# Reading a minibinder interface, substitution by substitution

The starting design is an 87-residue minibinder that sits against its target, a SnoaL-like domain-containing protein from Actinomycetes, using two helices and a C-terminal loop. All structures and binding effects described here are predictions, not measurements.

Target sequence: MNSDKLVNEWATAYNDQDFDRFGDLYTDDTTYECRPFGLAFTGRDAFVRHLQEYAGAVPDRKFTIKRIIADGDAIAVEFGFAGTSSGVHPGLPPAGEPVTVSFCSVLQLRGDRIASQTDYLGGQ

Starting binder sequence: MSKEEKLKEKKKEAIKYLHEAWRELMKGEDLDPDAVDEYLSKAEKIFEEIEKEDDDEESNQYTRSVINFYRYAAKNGGLRDYFESDN

The predicted pose of the binder on its target:
């Protein structure tokens, strides 16, 4: 599977809230980290559950791919996240406030699956 | 009120303090870091009580990450750069 296909399936599965399909893109022992947030998970199930809960708290959320850069088993994806906070999750603003953020995700593959992901929350 | 309902109400109260911190962090140059620290300390105290009765380690870790990030943001220009559109 080439990098463009993997990243498009990654974004499509997340936007469709198909977290079984999304999780299948990862190895069982995936590691995750988000900076500067300091959030980290070991294991696919913990990470996917977190994303599923976050997505539910921003029900109109949309990831939009801006740029994909790939070299061998490493992929960097620049994308935007946009939606409206429901106000029920600790890391989200009050209900009704916009959530418009930029990310860069660095994905390290093992075979055809993501084994490590580091997200960088972009400032202006 | 059941134990689960009491925990839910505690979480709502703690989240209200996180929202007060968020509002302060969105003020830009008018941001008051001492006010943020006070709000975060109140939220943190409530979450410590929740953690004693709720063994959801993933949720507890996420909450600690939010508080740590808001403390970092208070010393580093707030949250406007992360939550405003067009940037």

On the binder's helix 1, Ile15, Leu18, His19 and Trp22 cover the target loop around Pro90 to Pro94. On helix 3, Tyr62, Ser65, Val66 and Phe69 gather around target Phe37, while Glu58 forms a salt bridge with target Arg49. The binder's tail runs past target Thr100, Val101 and Leu121 to Gln124.

Each step alters the parent, meaning the best design so far.

## Step 1

Problem: Are p.Phe83Leu and p.Glu84Val predicted to disrupt association with the target?

Solution: No, predicted association is essentially unaffected, and the parent stays. In the binder's tail, Leu83 only grazes target Val101, where phenylalanine rested, while Val84 gains contact with target Gln124. The loss and gain may offset each other.

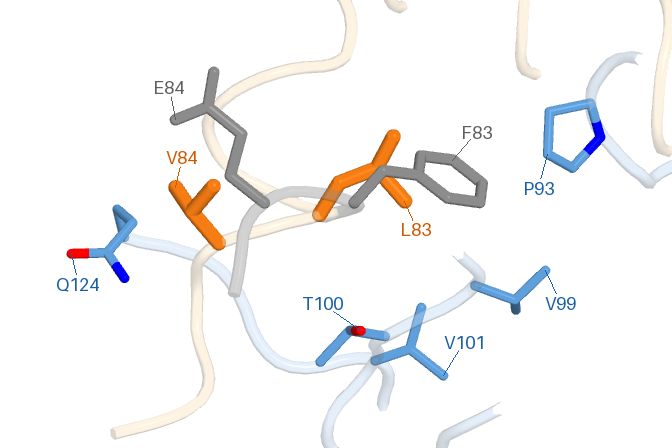
Binder p.Phe83Leu and p.Glu84Val, old side chains gray and new ones orange, with target Thr100, Val101 and Gln124 in blue. Here and below, any dashes link polar atoms that lie close in one sampled model; the text goes by what most predictions agree on, which may be fewer bonds.

## Step 2

Problem: What is the net predicted effect of p.Ile15Val, p.Trp22Tyr, p.Phe83Trp and p.Ser85Ala?

Solution: A net loss in predicted binding, so the parent stays. The variant cannot be placed reliably, leaving its contacts unknown. Smaller side chains on helix 1 may cover target Pro90, Pro93 and Pro94 less well, but the tail changes beside target Val101 and Thr100 could equally be responsible.

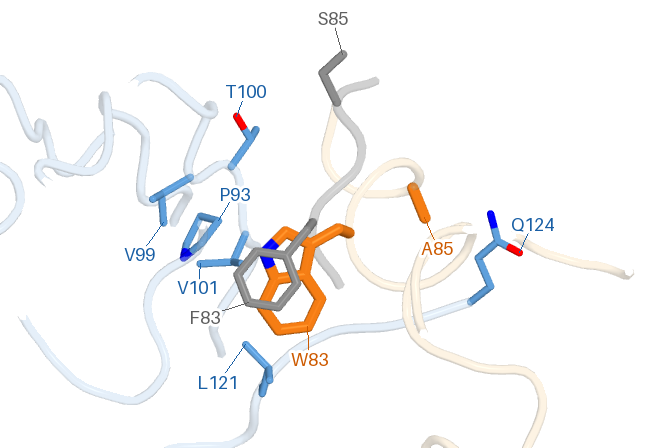
Binder p.Phe83Trp and p.Ser85Ala with target Thr100 and Val101.

## Step 3

Problem: With p.Tyr70Trp and p.Asp81Lys, would the binder be expected to hold the target more firmly?

Solution: Yes, more firmly in the prediction, and this becomes the parent. On helix 3, Trp70 lies against target Gly91, which tyrosine only brushed. Glycine leaves its backbone exposed, plausibly suiting a broad ring. In the tail, Lys81 keeps the backbone hydrogen bond to target Gln124. Neither substitution is tested alone.

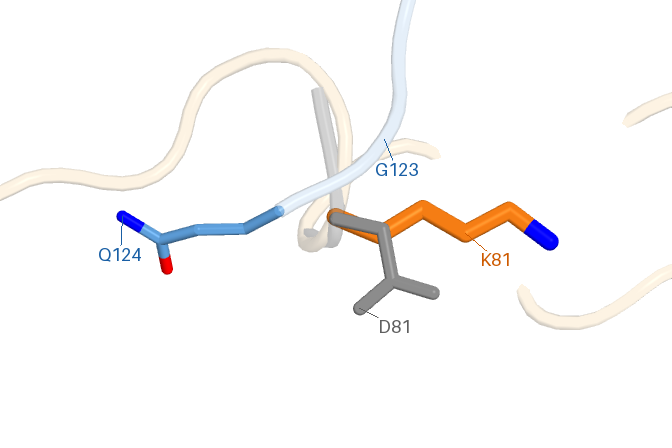
Binder p.Asp81Lys with target Gly123 and Gln124.

## Step 4

Problem: If p.Phe69Leu, p.Lys81Leu, p.Phe83Asn and p.Glu84Asp were the only differences from the parent, would predicted binding remain the same?

Solution: No, it is predicted to decrease, and the parent stays. On helix 3, Leu69 keeps target Phe37 but loses Pro36 and Leu121. In the tail, Leu81 loses the hydrogen bond to target Gln124, Asn83 leaves target Pro93 and Val101, and Asp84 has no lasting contact. Reduced nonpolar coverage is a likely contributor.

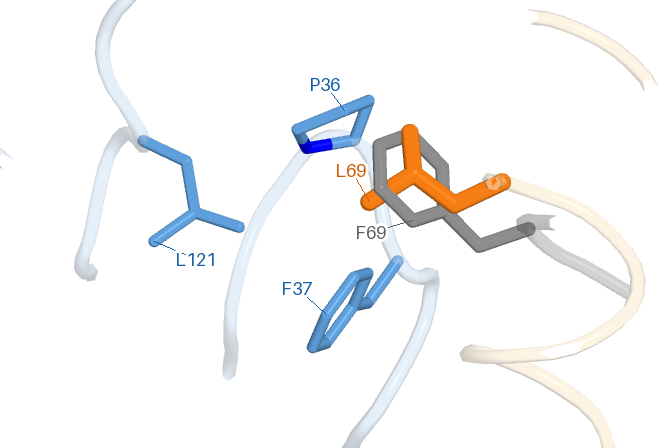
Binder p.Phe69Leu with target Pro36, Phe37 and Leu121.

## Step 5

Problem: Do p.His19Asn and p.Ser65Leu improve or worsen predicted binding?

Solution: Neither; the prediction looks neutral, and the parent stays. On helix 3, Leu65 spreads over target Phe37, Gly38 and Leu39, where serine reached only Leu39. On helix 1, Asn19 keeps target Pro94 but gives up Gly87 and Pro93, perhaps cancelling a benefit.

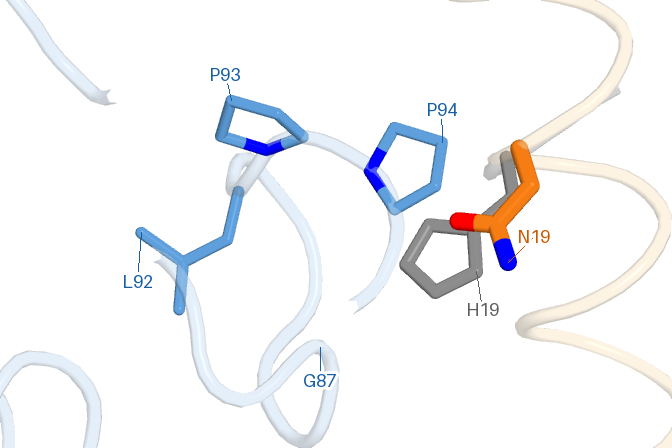
Binder p.His19Asn with target Gly87, Leu92, Pro93 and Pro94.

## Step 6

Problem: Are p.Val66Ile, p.Trp70Leu, p.Phe83Leu and p.Glu84Thr predicted to disrupt association?

Solution: Yes, predicted association is severely disrupted, and the parent stays. Binder Ile66 still meets target Gly91, but Leu70 does not, and binder Tyr62 loses target Pro90. New tail backbone hydrogen bonds, from Leu83 to target Gln124 and Thr84 to target Thr100, do not compensate. Since Leu83 is tolerated in step 1, suspicion falls mainly on helix 3.

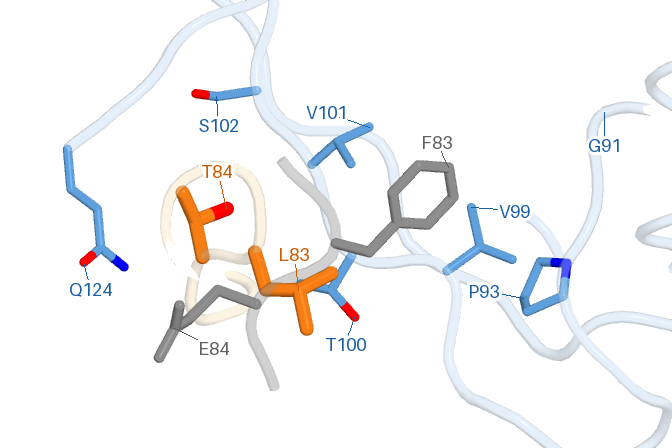
Binder p.Phe83Leu and p.Glu84Thr with target Thr100, Val101 and Gln124.

## Step 7

Problem: What is the net predicted effect of p.Ala14Thr and p.Glu58Gln?

Solution: A net gain in predicted binding, making this the parent. Position 14, on helix 1, has no lasting target contact either way. On helix 3, Gln58 stays against target Phe41 and Ala46 and hydrogen-bonds to the Ala46 backbone. It gives up the salt bridge to target Arg49, which binder Asp56 takes over. A neutral residue may suit this partly nonpolar spot, though an indirect effect of Thr14 remains possible.

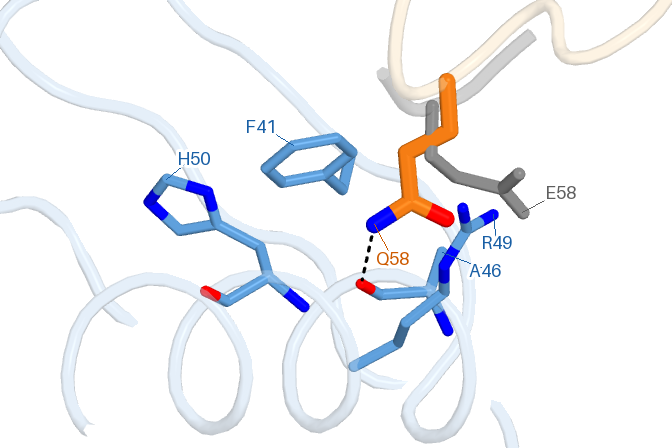
Binder p.Glu58Gln with target Phe41, Ala46 and Arg49.

## Step 8

Problem: With p.His19Asp and p.Gln58Ile, would the binder be expected to hold on more firmly?

Solution: No, about as firmly as before in the prediction, so the parent stays. Binder Asp19 retains only target Pro94. Binder Ile58 loses the hydrogen bond but lies against target Phe41, Ala46 and Arg49, suggesting that a snug, uncharged side chain is enough here.

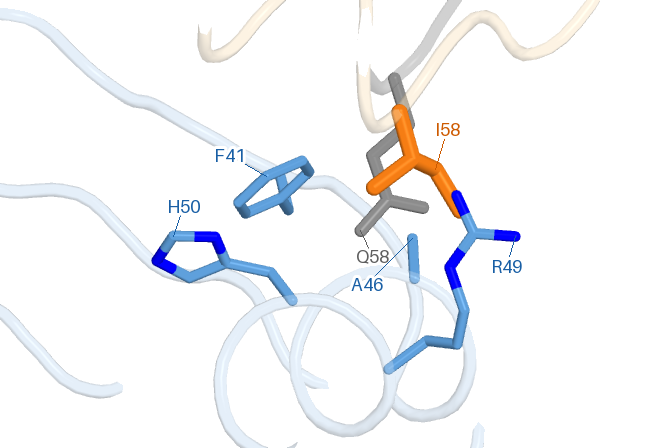
Binder p.Gln58Ile with target Phe41, Ala46 and Arg49.

## Step 9

Problem: If only p.His19Gln and p.Lys81Pro were introduced, would predicted binding remain the same?

Solution: Yes, it is predicted to stay about the same, and the parent is kept. Binder Gln19 keeps target Pro94, loses Pro93 and hydrogen-bonds to the backbone of Gly87 instead of Leu92. Binder Pro81, which has no amide hydrogen, loses the bond to target Gln124. That bond appears dispensable.

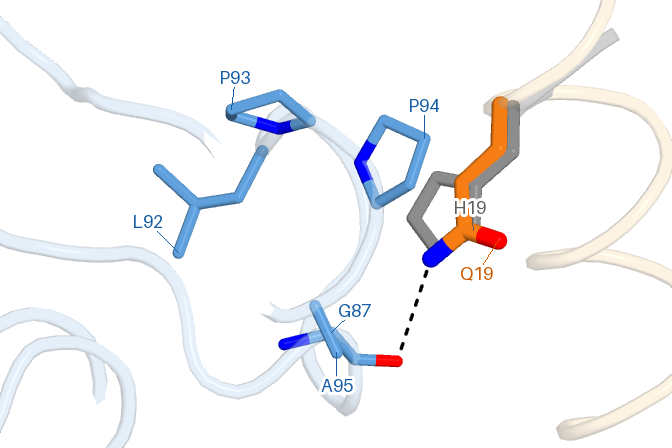
Binder p.His19Gln with target Gly87, Leu92, Pro93 and Pro94.

## Step 10

Problem: Do p.Ile15Leu, p.His19Ile, p.Gln61Tyr and p.Tyr62Leu improve or worsen predicted binding?

Solution: They worsen it greatly in the prediction, and the parent stays. No dependable binding arrangement emerges. In the parent, Ile15 and His19 meet the target's proline-rich loop, Gln61 bonds to the target Ala40 backbone, and Tyr62 spans target Phe37, Leu39, His50, His89 and Pro90. Losing that central ring is a plausible cause, but it is not isolated.

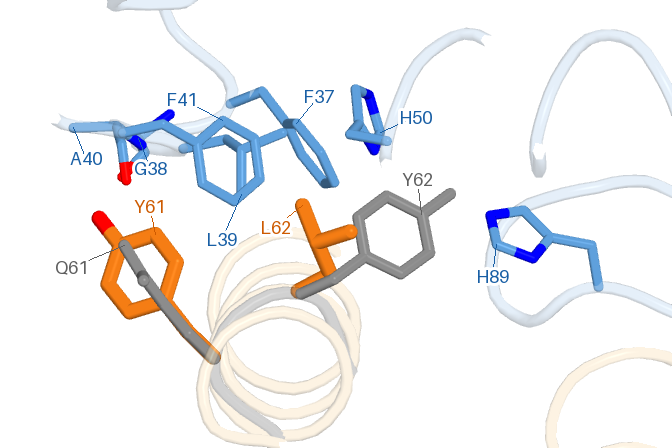
Binder p.Tyr62Leu and p.Gln61Tyr, overlaid on the parent's pose, with target Phe37, Leu39, Ala40, His50 and His89.

## Step 11

Problem: Are p.Ser65Leu, p.Ala73Gln, p.Glu84Lys and p.Asp86Asn predicted to disrupt association?

Solution: No, predicted association is promoted, and this becomes the parent. Binder Leu65 covers target Phe37, Gly38 and Leu39, a greasy patch where serine met only Phe37. In the tail, Lys84 settles against target Thr100 with a backbone hydrogen bond, and Asn86 reaches target Pro98. Gln73, on helix 3, makes no lasting contact. Leu65 brings no net gain alongside Asn19 in step 5, so the credit may be shared.

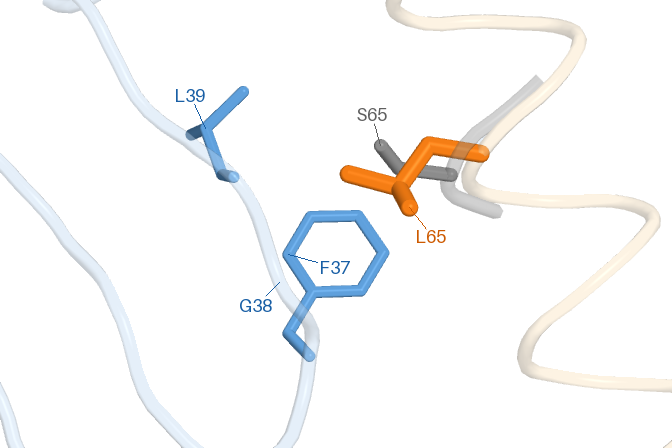
Binder p.Ser65Leu with target Phe37, Gly38 and Leu39.

## Step 12

Problem: What is the net predicted effect of p.Leu65Gln and p.Phe69Val?

Solution: A net loss in predicted binding, so the parent stays. Binder Gln65 trades leucine's broad contact for a hydrogen bond to the target Phe37 backbone, and Val69 no longer reaches target Pro36. Binder Tyr62 and Val66 also lose target Phe37. The polar bond seems a poor substitute for burying this patch.

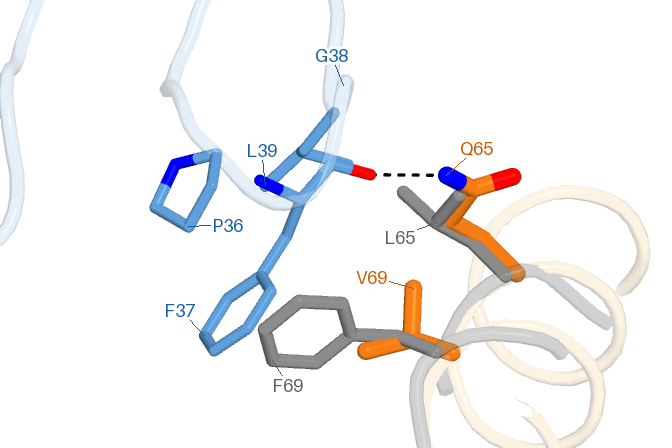
Binder p.Leu65Gln and p.Phe69Val with target Pro36, Phe37, Gly38 and Leu39.

## Step 13

Problem: With p.Phe69Arg and p.Lys84Leu, would the binder be expected to hold on more firmly?

Solution: No, less firmly in the prediction, and the parent stays. Binder Arg69 still meets target Pro36 and Phe37, adding a hydrogen bond to the Pro36 backbone, and Leu84 keeps its hold on target Thr100. These contacts do not explain the loss. Placing a charge on a nonpolar patch may be costly, and binder Phe83 and Asn86 also slip from target Val101 and Pro98.

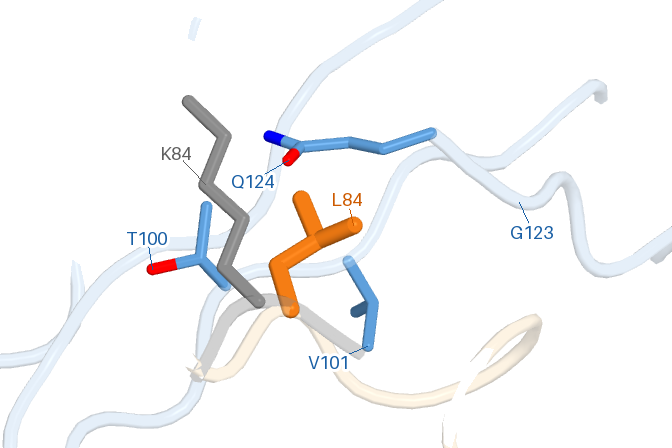
Binder p.Lys84Leu with target Thr100 and Gln124.

## Step 14

Problem: If p.Leu65Val and p.Phe69Gln were the only differences, would predicted binding remain the same?

Solution: No, it is predicted to decrease, and the parent stays. Binder Val65 only skims target Phe37, Gln69 loses target Pro36, and binder Tyr62 and Val66 again lose target Phe37. Valine is nonpolar but shorter than leucine, so reach probably matters too.

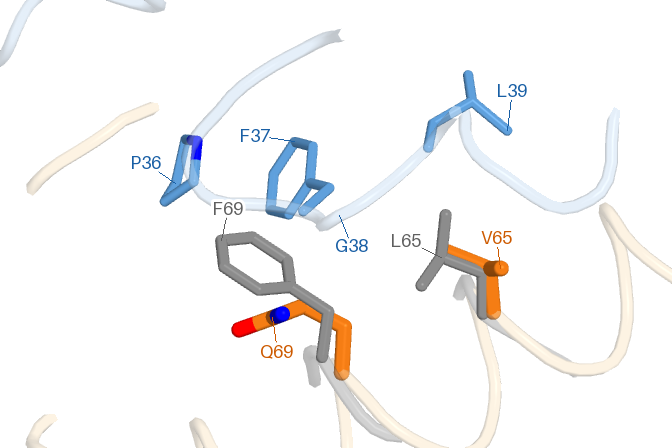
Binder p.Leu65Val and p.Phe69Gln with target Pro36, Phe37, Gly38 and Leu39.

## Step 15

Problem: Do p.Asp56Gln and p.Ser59Gln improve or worsen predicted binding?

Solution: They worsen it in the prediction, and the parent stays. In the loop before helix 3, Gln56 loses the salt bridge to target Arg49, and binder Gln58 loses contact with target Ala46 and Arg49. Binder Gln59 merely brushes target Glu53. The arginine appears to favor an acidic partner.

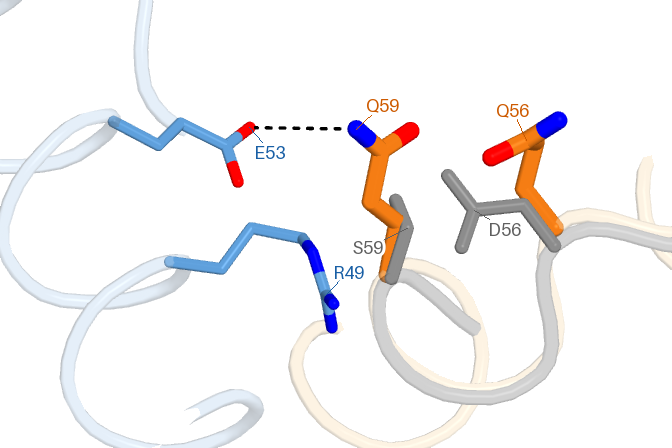
Binder p.Ser59Gln and p.Asp56Gln with target Arg49 and Glu53.

## Step 16

Problem: Are p.Gln58Arg and p.Tyr82His predicted to disrupt association?

Solution: Yes, predicted association is disrupted, and the parent stays. Binder Arg58 gains a salt bridge with target Glu53 but sits near the like charge of target Arg49, whose bridge to binder Asp56 disappears. In the tail, His82 keeps target Leu121 and hydrogen-bonds to Gly122 instead of Gln124. Charge repulsion is a plausible cause.

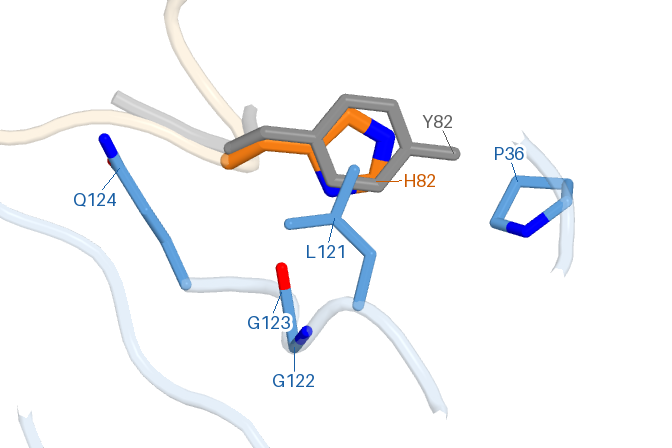
Binder p.Tyr82His with target Leu121, Gly122 and Gln124.

## Step 17

Problem: What is the net predicted effect of p.Gln58Arg, p.Tyr62Phe, p.Val66Ala and p.Trp70Arg?

Solution: A large net loss in predicted binding, so the parent stays. The binder's position is too uncertain to yield contacts. These helix 3 substitutions put a positive charge near target Arg49, remove the central tyrosine's hydroxyl and change both side chains covering target Gly91. Their effects cannot be separated.

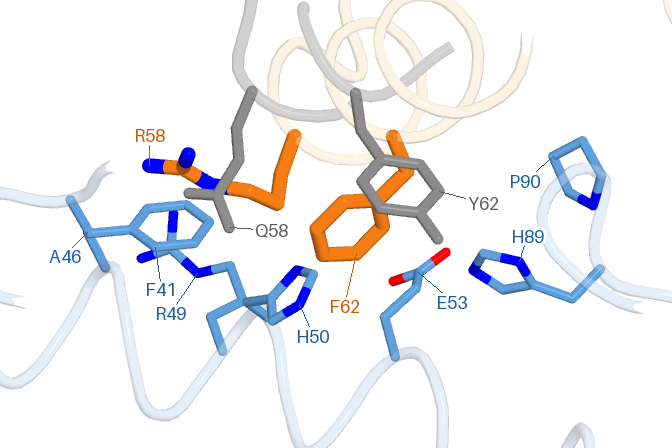
Binder p.Tyr62Phe and p.Gln58Arg with target Phe41, Arg49, His50, His89 and Pro90.

## Step 18

Problem: With p.Val66Ala and p.Phe83Val, would the binder be expected to hold on more firmly?

Solution: No, far less firmly in the prediction, and the parent stays. Binder Ala66 only grazes target Phe37 and Gly91, and its neighbors Tyr62 and Trp70 lose target Pro90 and Gly91, respectively. Binder Val83 leaves target Val101. Val66 may seat the surrounding rings, although the tail change could contribute.

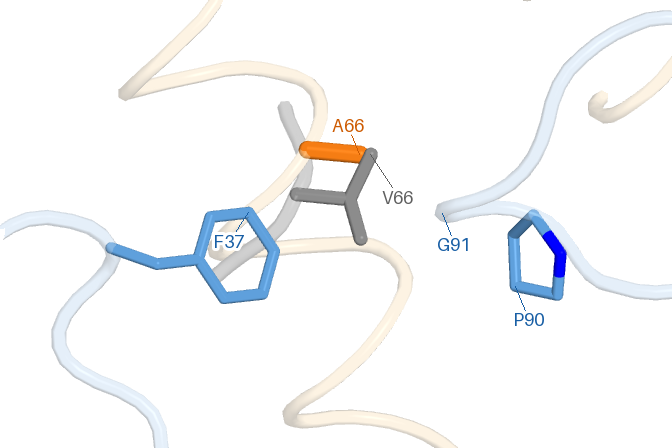
Binder p.Val66Ala with target Phe37, Pro90 and Gly91.

## The best design

The overall best comes from step 11. It carries p.Ala14Thr, p.Glu58Gln, p.Ser65Leu, p.Tyr70Trp, p.Ala73Gln, p.Asp81Lys, p.Glu84Lys and p.Asp86Asn. It is predicted to bind far better than the starting design, and its modelled interface is a confident one.

Final binder sequence: MSKEEKLKEKKKETIKYLHEAWRELMKGEDLDPDAVDEYLSKAEKIFEEIEKEDDDEQSNQYTRLVINFWRYQAKNGGLRKYFKSNN

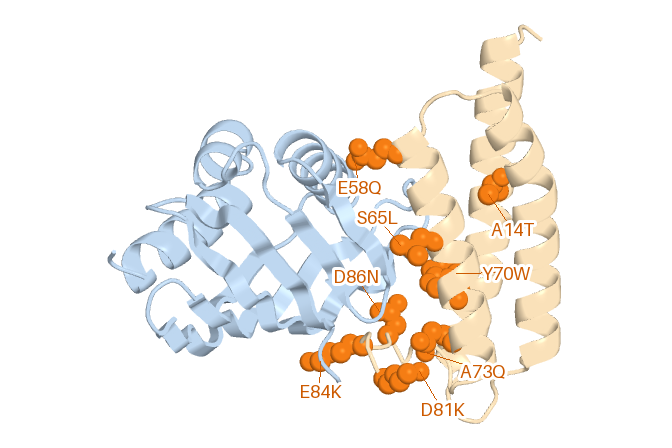
The final complex, with the target pale blue, the binder pale orange and side chains that differ from the start as orange spheres.

## What this target wants from a binder

The predictions favor close nonpolar coverage of target Pro36 to Leu39 and Pro90 to Gly91 by the binder's helix 3. That means tyrosine at 62, leucine at 65, valine at 66, phenylalanine at 69 and tryptophan at 70. Every variant that replaces one of these fares worse, though always with other substitutions present.

Near target Arg49, they favor an acid at binder position 56 and an uncharged residue, glutamine or isoleucine, at 58. On helix 1, Ile15, Leu18 and Trp22 cover the target's prolines, while position 19 accepts several polar residues. In the tail, Tyr82 and Phe83 supply nonpolar contact and Lys84 pairs through its backbone with target Thr100, with some latitude at 81, 83 and 84.

The predictions argue against shrinking the central side chains of helix 3, placing a positive charge beside target Arg49, and trading nonpolar coverage of target Phe37 for a hydrogen bond.